A nanobody against a thioesterase superfamily protein

The binder, a nanobody, covers a largely hydrophobic helical face of a thioesterase superfamily protein, along with a neighbouring strand and loops bearing charged side chains. All structures and binding verdicts here are computed; none is measured.

Target sequence: MDNGICEAVVKHDKKYDGIYESFHGGLLMTVADSISAFALLTLAGAEAKITTTDMNIRFLAACRTDVRAVARVIKHGRTLAPVAVDLYDMNNVHVAVAQVNYIILKPFNG

Starting binder: DVQLVESGGGLVQPGGSLRLSCAASESISESERIAWYRQGPGEQRELVAVIEGEIITAYADSVKGRFTISRDNAKNMVYLLMSNLRPEDTAVYYCNRFSPEPWGQGTQVTVSS

The two are predicted to dock like this:
Amino acid sequence: MDNGICEAVVKHDKKYDGIYESFHGGLLMTVADSISAFALLTLAGAEAKITTTDMNIRFLAACRTDVRAVARVIKHGRTLAPVAVDLYDMNNVHVAVAQVNYIILKPFNG
Amino acid sequence: DVQLVESGGGLVQPGGSLRLSCAASESISESERIAWYRQGPGEQRELVAVIEGEIITAYADSVKGRFTISRDNAKNMVYLLMSNLRPEDTAVYYCNRFSPEPWGQGTQVTVSS
Repeated sequence: MDNGICEAVVKHDKKYDGIYESFHGGLLMTVADSISAFALLTLAGAEAKITTTDMNIRFLAACRTDVRAVARVIKHGRTLAPVAVDLYDMNNVHVAVAQVNYIILKPFNG
Repeated sequence: DVQLVESGGGLVQPGGSLRLSCAASESISESERIAWYRQGPGEQRELVAVIEGEIITAYADSVKGRFTISRDNAKNMVYLLMSNLRPEDTAVYYCNRFSPEPWGQGTQVTVSS
């Protein structure tokens, strides 16, 4: 992770699978929220306080492998920062696309 | 408030390994994000590795493939296993929550022949 980009592989843990033995969609949302936060902190600084304001995700295909998530900060605004996330299975099938929006809070100083 | 205390630093030769420990004063939630940071001489503090739950991890590009973050919930511990250490890994290492929190004292890692 560097320069507003974070790429990670997240292990498929079968205990969280959905009814079709695939990577649960809610967990894919959690991955997107986490990986996008990590990407944003590479630009906002290690001590920045950020909070998710909203997100959306579109599930494109079932994921039955580990997932490779790629987050890219779209815009590091003064207060608002949208982050794009793409999720792939281990066969490079695009399984989900997300956008996660953040608010950047002032550094805590009293 | 959960307090986090770093330990396990030391002097090591290039190519060596160390395991850093981050001891929490109380249980860390599965949803909590714990990170390792480092600050080299004259540098700003930088993010090194992050863990959320048991399955979500990410690494700075400079340490990817050499460092492994993990957690042991039974012991309230987060670890950073550092392998194939290089002189540029010399820094004070800190563990902290992923949002602004007071920094601990850190643990010094020195990689020198």

Numbering runs sequentially along each chain, without an antibody scheme. Each round mutates the parent, the best binder so far, and is compared with it.

Round 1 makes I55L, I56V and A58L in CDR2. Binder Ile55 rests on target Val10 and Leu27, Ile56 on target Val31, Ser34 and Phe38, and Ala58 on target Met1 and Phe38. Does the variant lose or gain affinity?

Prediction: It loses heavily, and no reliable binding arrangement emerges. All three remain hydrophobic, so shape probably matters here.

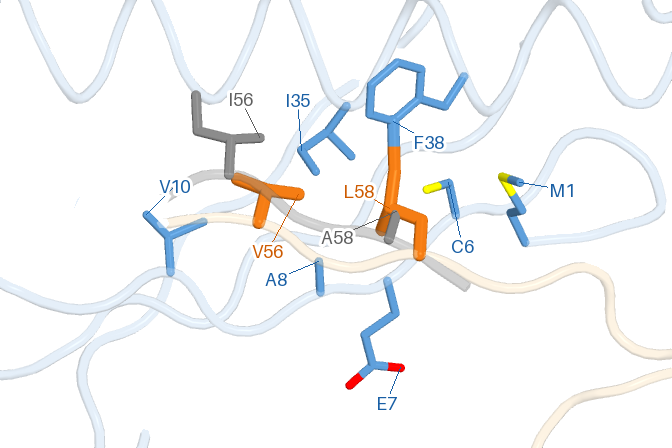
A58L and I56V beside target Met1, Val10, Ile35 and Phe38, with old side chains gray, new ones orange and target residues blue. Dashes in these pictures mark polar contacts in a single prediction; the description keeps to bonds found in a majority of the models.

Round 2 makes I55T and A58R, replacing the binder's contacts with target Val10 and Leu27, and with Met1 and Phe38, respectively. Is this deleterious to binding?

Prediction: Yes, severely, and the model cannot place the binder with confidence. A hydroxyl and a bulky charge likely suit these greasy surroundings poorly.

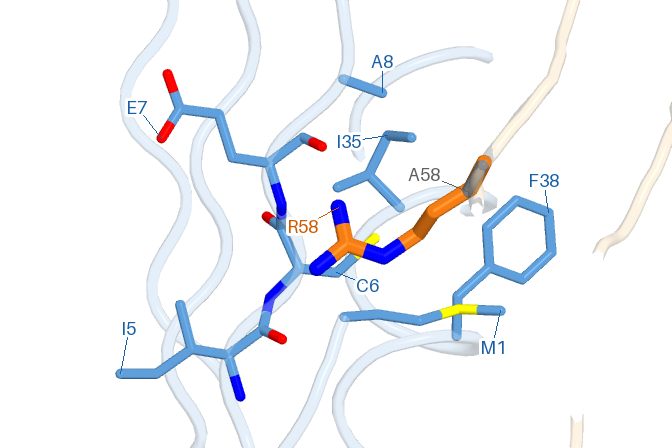
A58R, overlaid on the parent's pose, near target Met1, Cys6 and Phe38.

Round 3 makes I56S, F98S and P100L. Binder Ile56 lies on the target helix; in CDR3, Phe98 covers target Ala37, Phe38 and Leu41, and Pro100 meets target Glu47, Ala48 and Lys49. Does binding drop?

Prediction: Yes, steeply, again without a dependable pose. The small, polar serines probably leave hydrophobic surface uncovered.

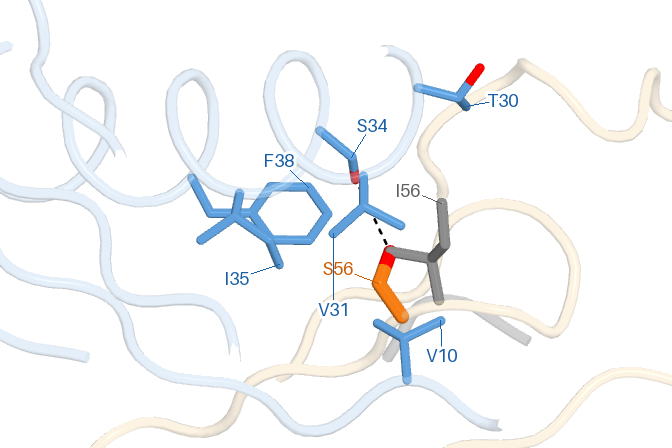
I56S near target Val31, Ser34 and Phe38.

Round 4 makes E52V, I56M and F98L. Binder Glu52 hydrogen-bonds to target Ser34, while Ile56 and Phe98 both touch target Phe38. Does the variant enhance binding?

Prediction: Yes, and it becomes the parent. Binder Val52 packs on target Phe38, and Met56 reaches target Val10, Val31, Ile35 and Phe38. Leu98 keeps target Phe38 and Leu41, though binder Pro100 loses its packing. Broader hydrophobic cover by CDR2 may explain the shared gain.

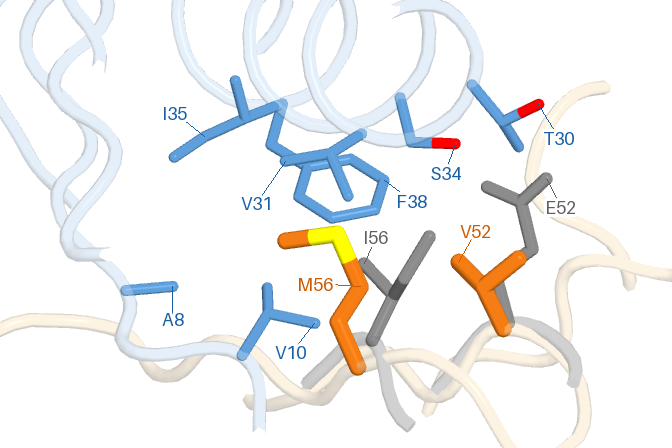
I56M and E52V among target Val10, Val31, Ile35 and Phe38.

Round 5 makes E32I and R33I in CDR1, plus E54D in CDR2. Binder Arg33 forms a salt bridge with target Asp33 and touches Ser34; neither glutamate has a steady contact. Is binding tighter or looser?

Prediction: Tighter, and all three carry forward. Binder Ile33 settles on target Phe38, Asp54 pairs with target Lys15, and Ile32 makes no lasting contact. The new packing and charge pair plausibly outweigh the lost bridge.

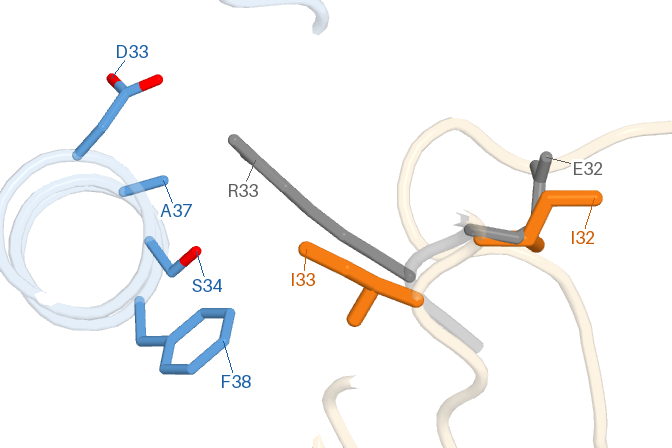
R33I and E32I near target Asp33, Ser34 and Phe38.

Round 6 makes A58I, L98F and E101G. Binder Ala58 touches target Phe38, Leu98 touches target Phe38 and Leu41, and Glu101 has no steady partner. Does this hurt binding?

Prediction: Yes, binding suffers. Binder Ile58 adds target Met1, Cys6 and Ala8, and Phe98 adds target Ala37, but binder Met56 leaves target Phe38. Crowding at position 58 is one possible cause.

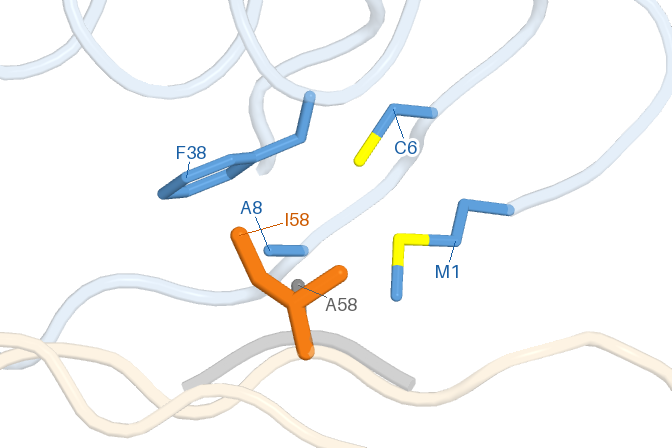
A58I beside target Met1, Cys6, Ala8 and Phe38.

Round 7 makes V52N, D54W and L98M. Binder Val52 and Leu98 lie against target Phe38, and Asp54 pairs with target Lys15. Is affinity lost or gained?

Prediction: Much is lost. Binder Asn52 hydrogen-bonds to target Ser34, Trp54 lies on target Leu27 and Thr30, and Met98 keeps only target Leu41. These apparently cannot replace the salt bridge and the packing on target Phe38.

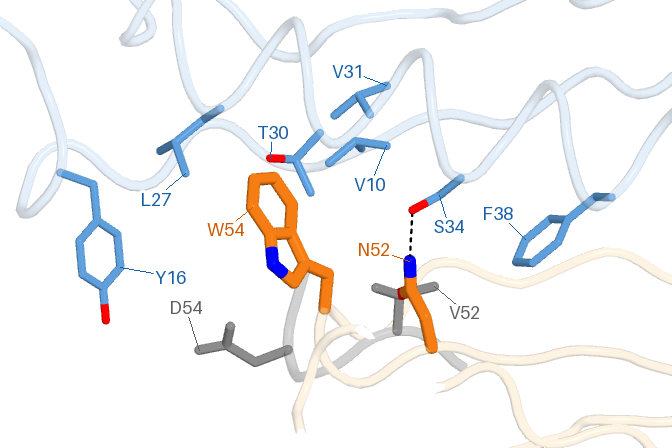
D54W and V52N near target Leu27, Thr30, Ser34 and Phe38.

Round 8 makes V52L, D54Y and Y59M. Binder Val52 touches target Phe38, Asp54 bridges to target Lys15, and Tyr59 hydrogen-bonds to target Met1, backbone to backbone. Is the change deleterious?

Prediction: No, it is about neutral, and the parent stays. Binder Leu52 and Tyr54 only graze the target, while Met59 keeps the backbone bond. New packing by binder Val50, Ile55 and Met56 may compensate for the missing bridge.

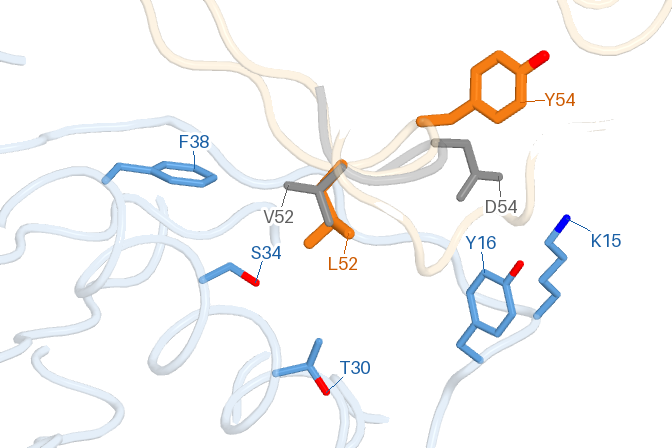
D54Y and V52L near target Lys15, Ser34 and Phe38.

Round 9 makes I33L, D54L and P100E. Binder Ile33 touches target Phe38, Asp54 pairs with target Lys15, and Pro100 has a backbone hydrogen bond to target Lys49. Does binding drop?

Prediction: Yes, sharply. Binder Leu33 still meets target Phe38, but Leu54 and Glu100 find no steady partners, and binder Trp103 loses its hydrogen bond to target Glu47. Losing several polar links together is the likely cost.

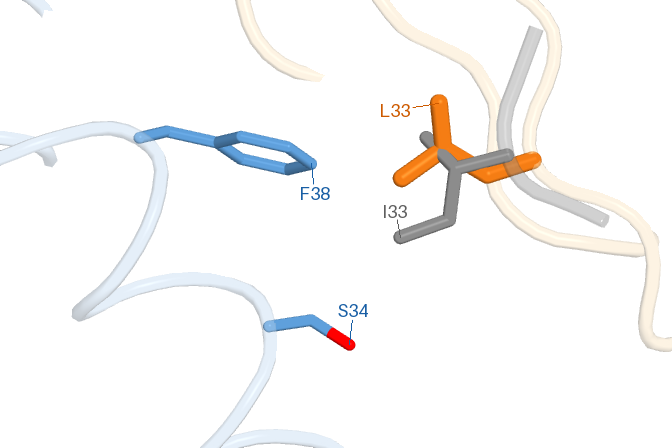
I33L beside target Ser34 and Phe38.

Round 10 makes I33T, I55V and Y59F. Binder Ile33 rests on target Phe38, Ile55 brushes target residues including Val10 and Leu27, and Tyr59 bonds to target Met1. Is binding enhanced?

Prediction: No, it is reduced. Binder Thr33 and Phe59 keep those contacts and Val55 gains a backbone bond to target Lys11, while binder Leu98 loses target Leu41. The contacts offer no clear explanation.

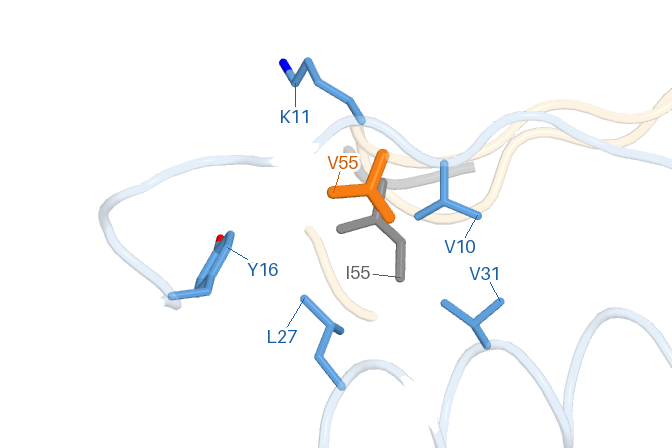
I55V near target Val10, Lys11 and Leu27.

Round 11 makes T57R, Y59W and L98G. Binder Thr57 grazes target Ala8, Tyr59 bonds to target Met1, and Leu98 covers target Phe38 and Leu41. Does the variant bind more tightly or more loosely?

Prediction: Far more loosely, with no trustworthy pose. Glycine removes a whole hydrophobic side chain, a plausible cause, though the bulkier CDR2 residues may contribute.

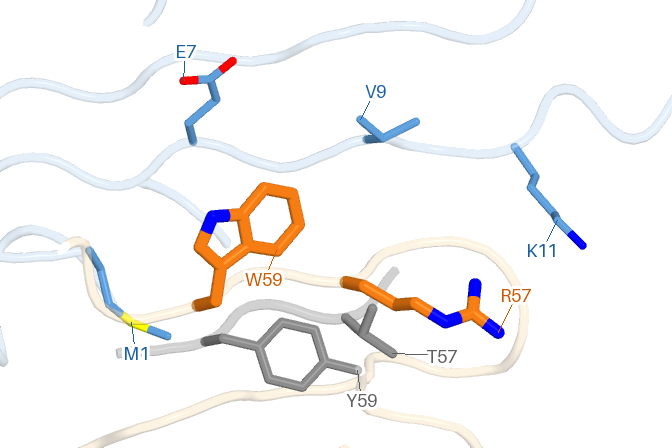
Y59W and T57R near target Met1, Glu7, Val9 and Lys11.

Round 12 makes T57S, A58S and Y59R. These binder positions touch target Ala8 lightly, Phe38, and the Met1 backbone, respectively. Does binding suffer?

Prediction: Yes, badly. Binder Ser57 and Arg59 preserve their contacts, but Ser58 no longer packs on target Phe38, and binder Asp54 loses target Lys15. The more polar stretch may seat CDR2 less well.

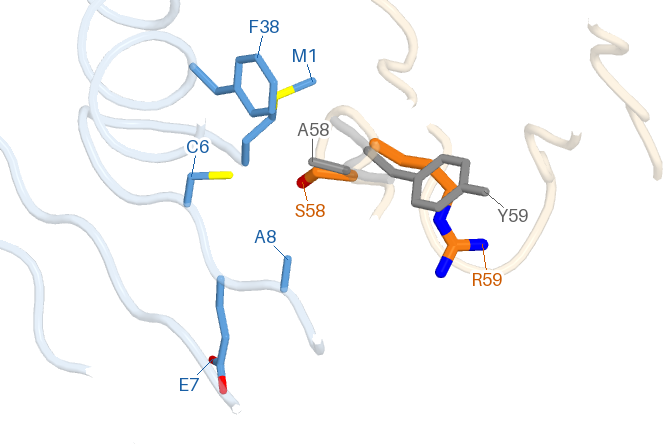
A58S and Y59R near target Met1, Cys6, Glu7 and Phe38.

Round 13 makes D54T, A58L and P100A. Binder Asp54 pairs with target Lys15, Ala58 touches target Phe38, and Pro100 bonds to target Lys49. Does affinity rise or fall?

Prediction: It falls. Binder Thr54 and Ala100 hold nothing steadily. Leu58 spreads over target Met1, Cys6, Ala8, Ile35 and Phe38, but binder Val52 and Met56 lose target Phe38, suggesting that it displaces its neighbours.

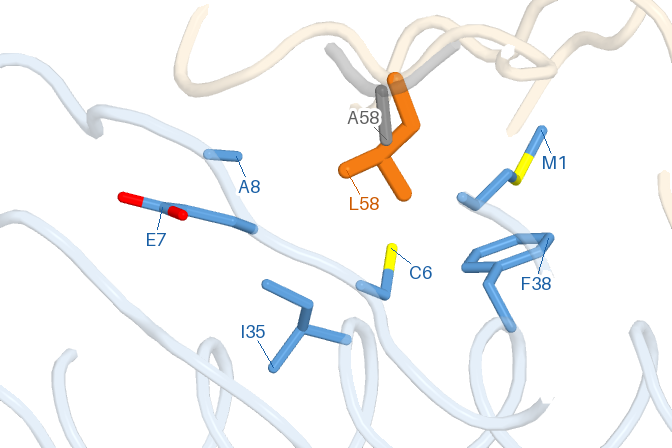
A58L among target Met1, Cys6, Ile35 and Phe38.

Round 14 makes G53L and L98F. Binder Gly53 has no steady contact, and Leu98 lies on target Phe38 and Leu41. Is the pair deleterious?

Prediction: No, it is advantageous and gives the new parent. Binder Phe98 adds target Ala37, and Leu53 brushes target Leu27. Binder Ile33 and Val52 gain target Ser34, and Asp54 hydrogen-bonds to target Tyr16, although Met56 and Ala58 ease off target Phe38. The ring may cover the helix better, but L98F also appears in round 6, so its companions matter.

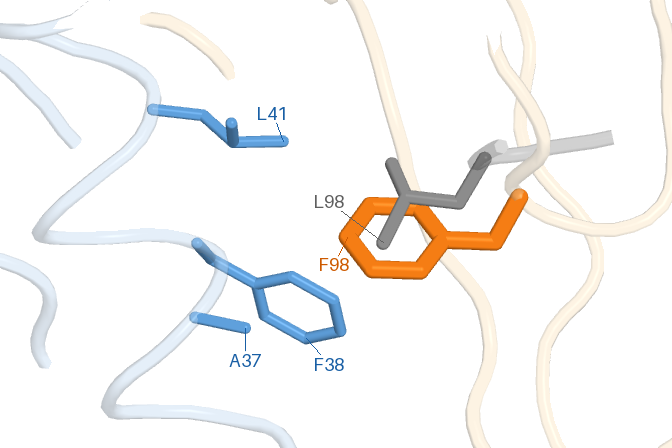
L98F against target Ala37, Phe38 and Leu41.

Round 15 makes E30G, I33R and S99G. Of these binder residues, only Ile33 has steady contacts, with target Ser34 and Phe38. Does binding drop?

Prediction: Yes, it drops. Binder Arg33 hydrogen-bonds to target Ser34 and retains Phe38, but binder Phe98 loses target Ala37 and Leu41, and Met56 loses target Val31. Arginine may disturb nearby packing, or the glycines may loosen the loops.

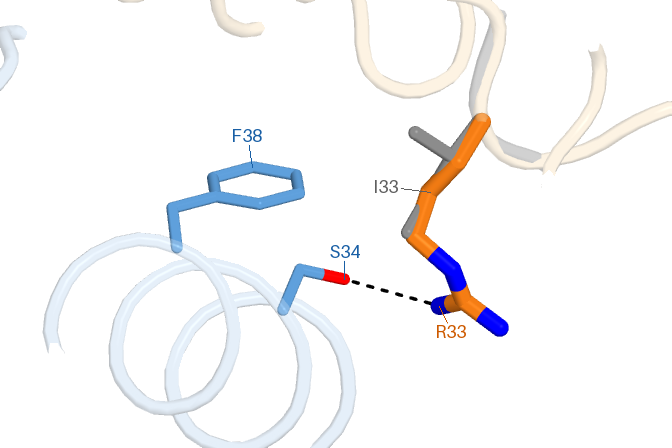
I33R beside target Ser34 and Phe38.

Round 16 makes S29A, E30G and A58I. Binder Ser29 and Glu30 lack steady contacts, and Ala58 skims target Met1, Cys6, Ala8 and Phe38. Is binding enhanced?

Prediction: No, it weakens. Binder Ile58 presses on target Met1, Cys6, Ile35 and Phe38, while binder Val52 loses target Phe38 and Asp61 loses a backbone bond to target Met1. Extra bulk again seems to cost contacts elsewhere.

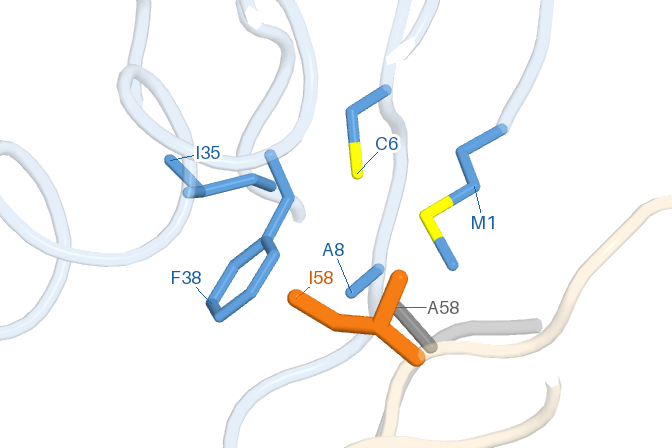
A58I among target Met1, Cys6, Ile35 and Phe38.

Round 17 makes S29A, I33R and A58I. Binder Ser29 has no steady partner, Ile33 touches target Ser34 and Phe38, and Ala58 lightly meets the patch around target Met1. Is binding tighter or looser?

Prediction: Much looser. Binder Arg33 and Ile58 repeat their contacts from rounds 15 and 16, while Val52, Phe98 and Pro100 lose target Phe38, Ala37 and Glu47, respectively. Their disturbances may add up.

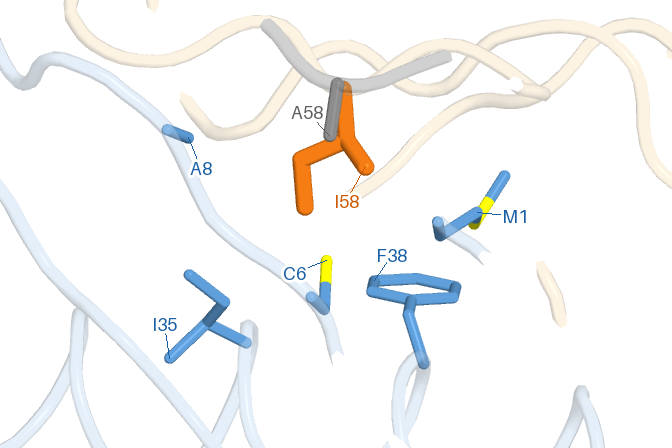
A58I near target Met1, Ala8, Ile35 and Phe38.

Round 18 makes S29A and I33R alone, changing the uncontacted binder Ser29 and the isoleucine on target Ser34 and Phe38. Does this hurt binding?

Prediction: Yes, though less than in round 17, which isolates A58I as an added cost there. Binder Arg33 bonds to target Ser34 without recovering its original bridge to target Asp33, and CDR3 again loses target Ala37 and Glu47. Arginine is the likelier cause, since position 29 makes no contact.

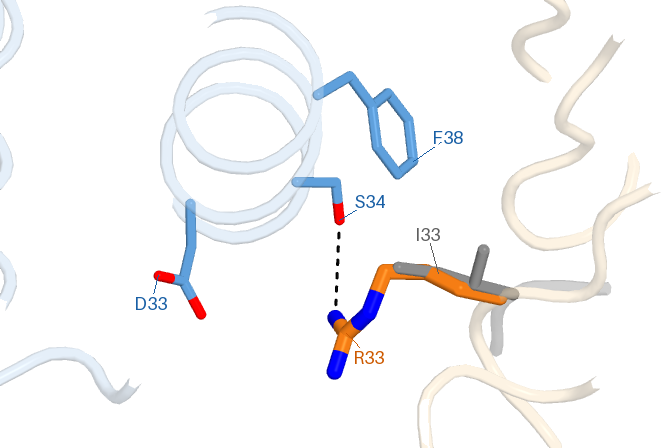
I33R near target Asp33, Ser34 and Phe38.

Round 19 makes T57V, Y59H and F98R. Binder Thr57 grazes target Ala8, Tyr59 bonds to target Met1, and Phe98 covers target Ala37, Phe38 and Leu41. Is affinity lost or gained?

Prediction: A great deal is lost. Binder Val57 and His59 change little, but Arg98 merely skims target Leu41, Ala46 and Ala48. A charged side chain probably cannot replace the ring on this hydrophobic patch.

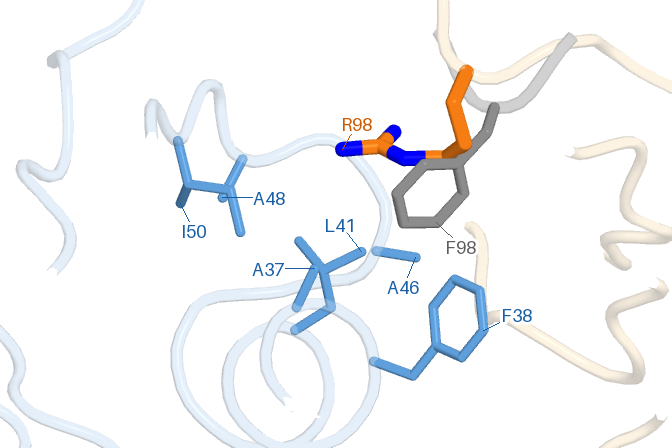
F98R near target Ala37, Phe38, Leu41 and Ala46.

The best design comes from round 14. It carries E32I, R33I, E52V, G53L, E54D and I56M, with Phe98 restored, and is predicted to bind far better than the start.

Final binder: DVQLVESGGGLVQPGGSLRLSCAASESISESIIIAWYRQGPGEQRELVAVIVLDIMTAYADSVKGRFTISRDNAKNMVYLLMSNLRPEDTAVYYCNRFSPEPWGQGTQVTVSS

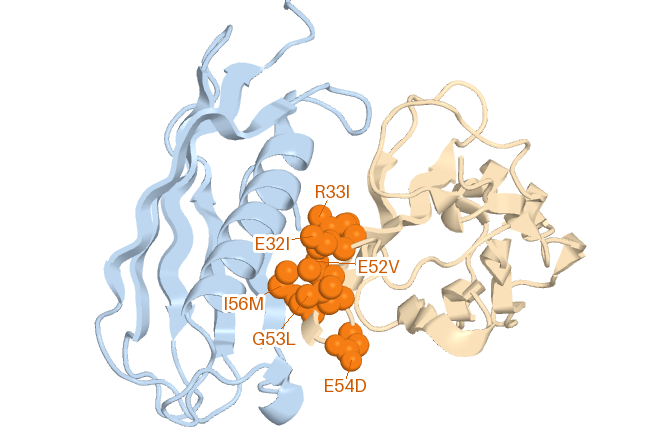
The final complex, with the target pale blue, the binder pale orange and side chains that differ from the start as orange spheres.

The predictions favor hydrophobic cover around target Phe38, supplied by binder Ile33, Val50, Val52 and Phe98, with leucine also workable at 98. Beside it, they favor binder Ile55 against target Val10, Tyr16 and Leu27, and a long, flexible Met56 reaching target Ala8, Val10, Val31 and Ile35. At the edges, binder Asp54 suits target Lys15 and Tyr16, though its salt bridge is not indispensable; Pro100 sits against target Glu47 and Lys49; and the backbone at 59 and 61 holds target Met1.

Binder position 58 is best left as alanine, since every variant replacing it is predicted to bind worse. The predictions also disfavor arginine at 33, serine at 56, and tiny or charged residues at 98. Because these mutations come in groups, most individual preferences remain inferences.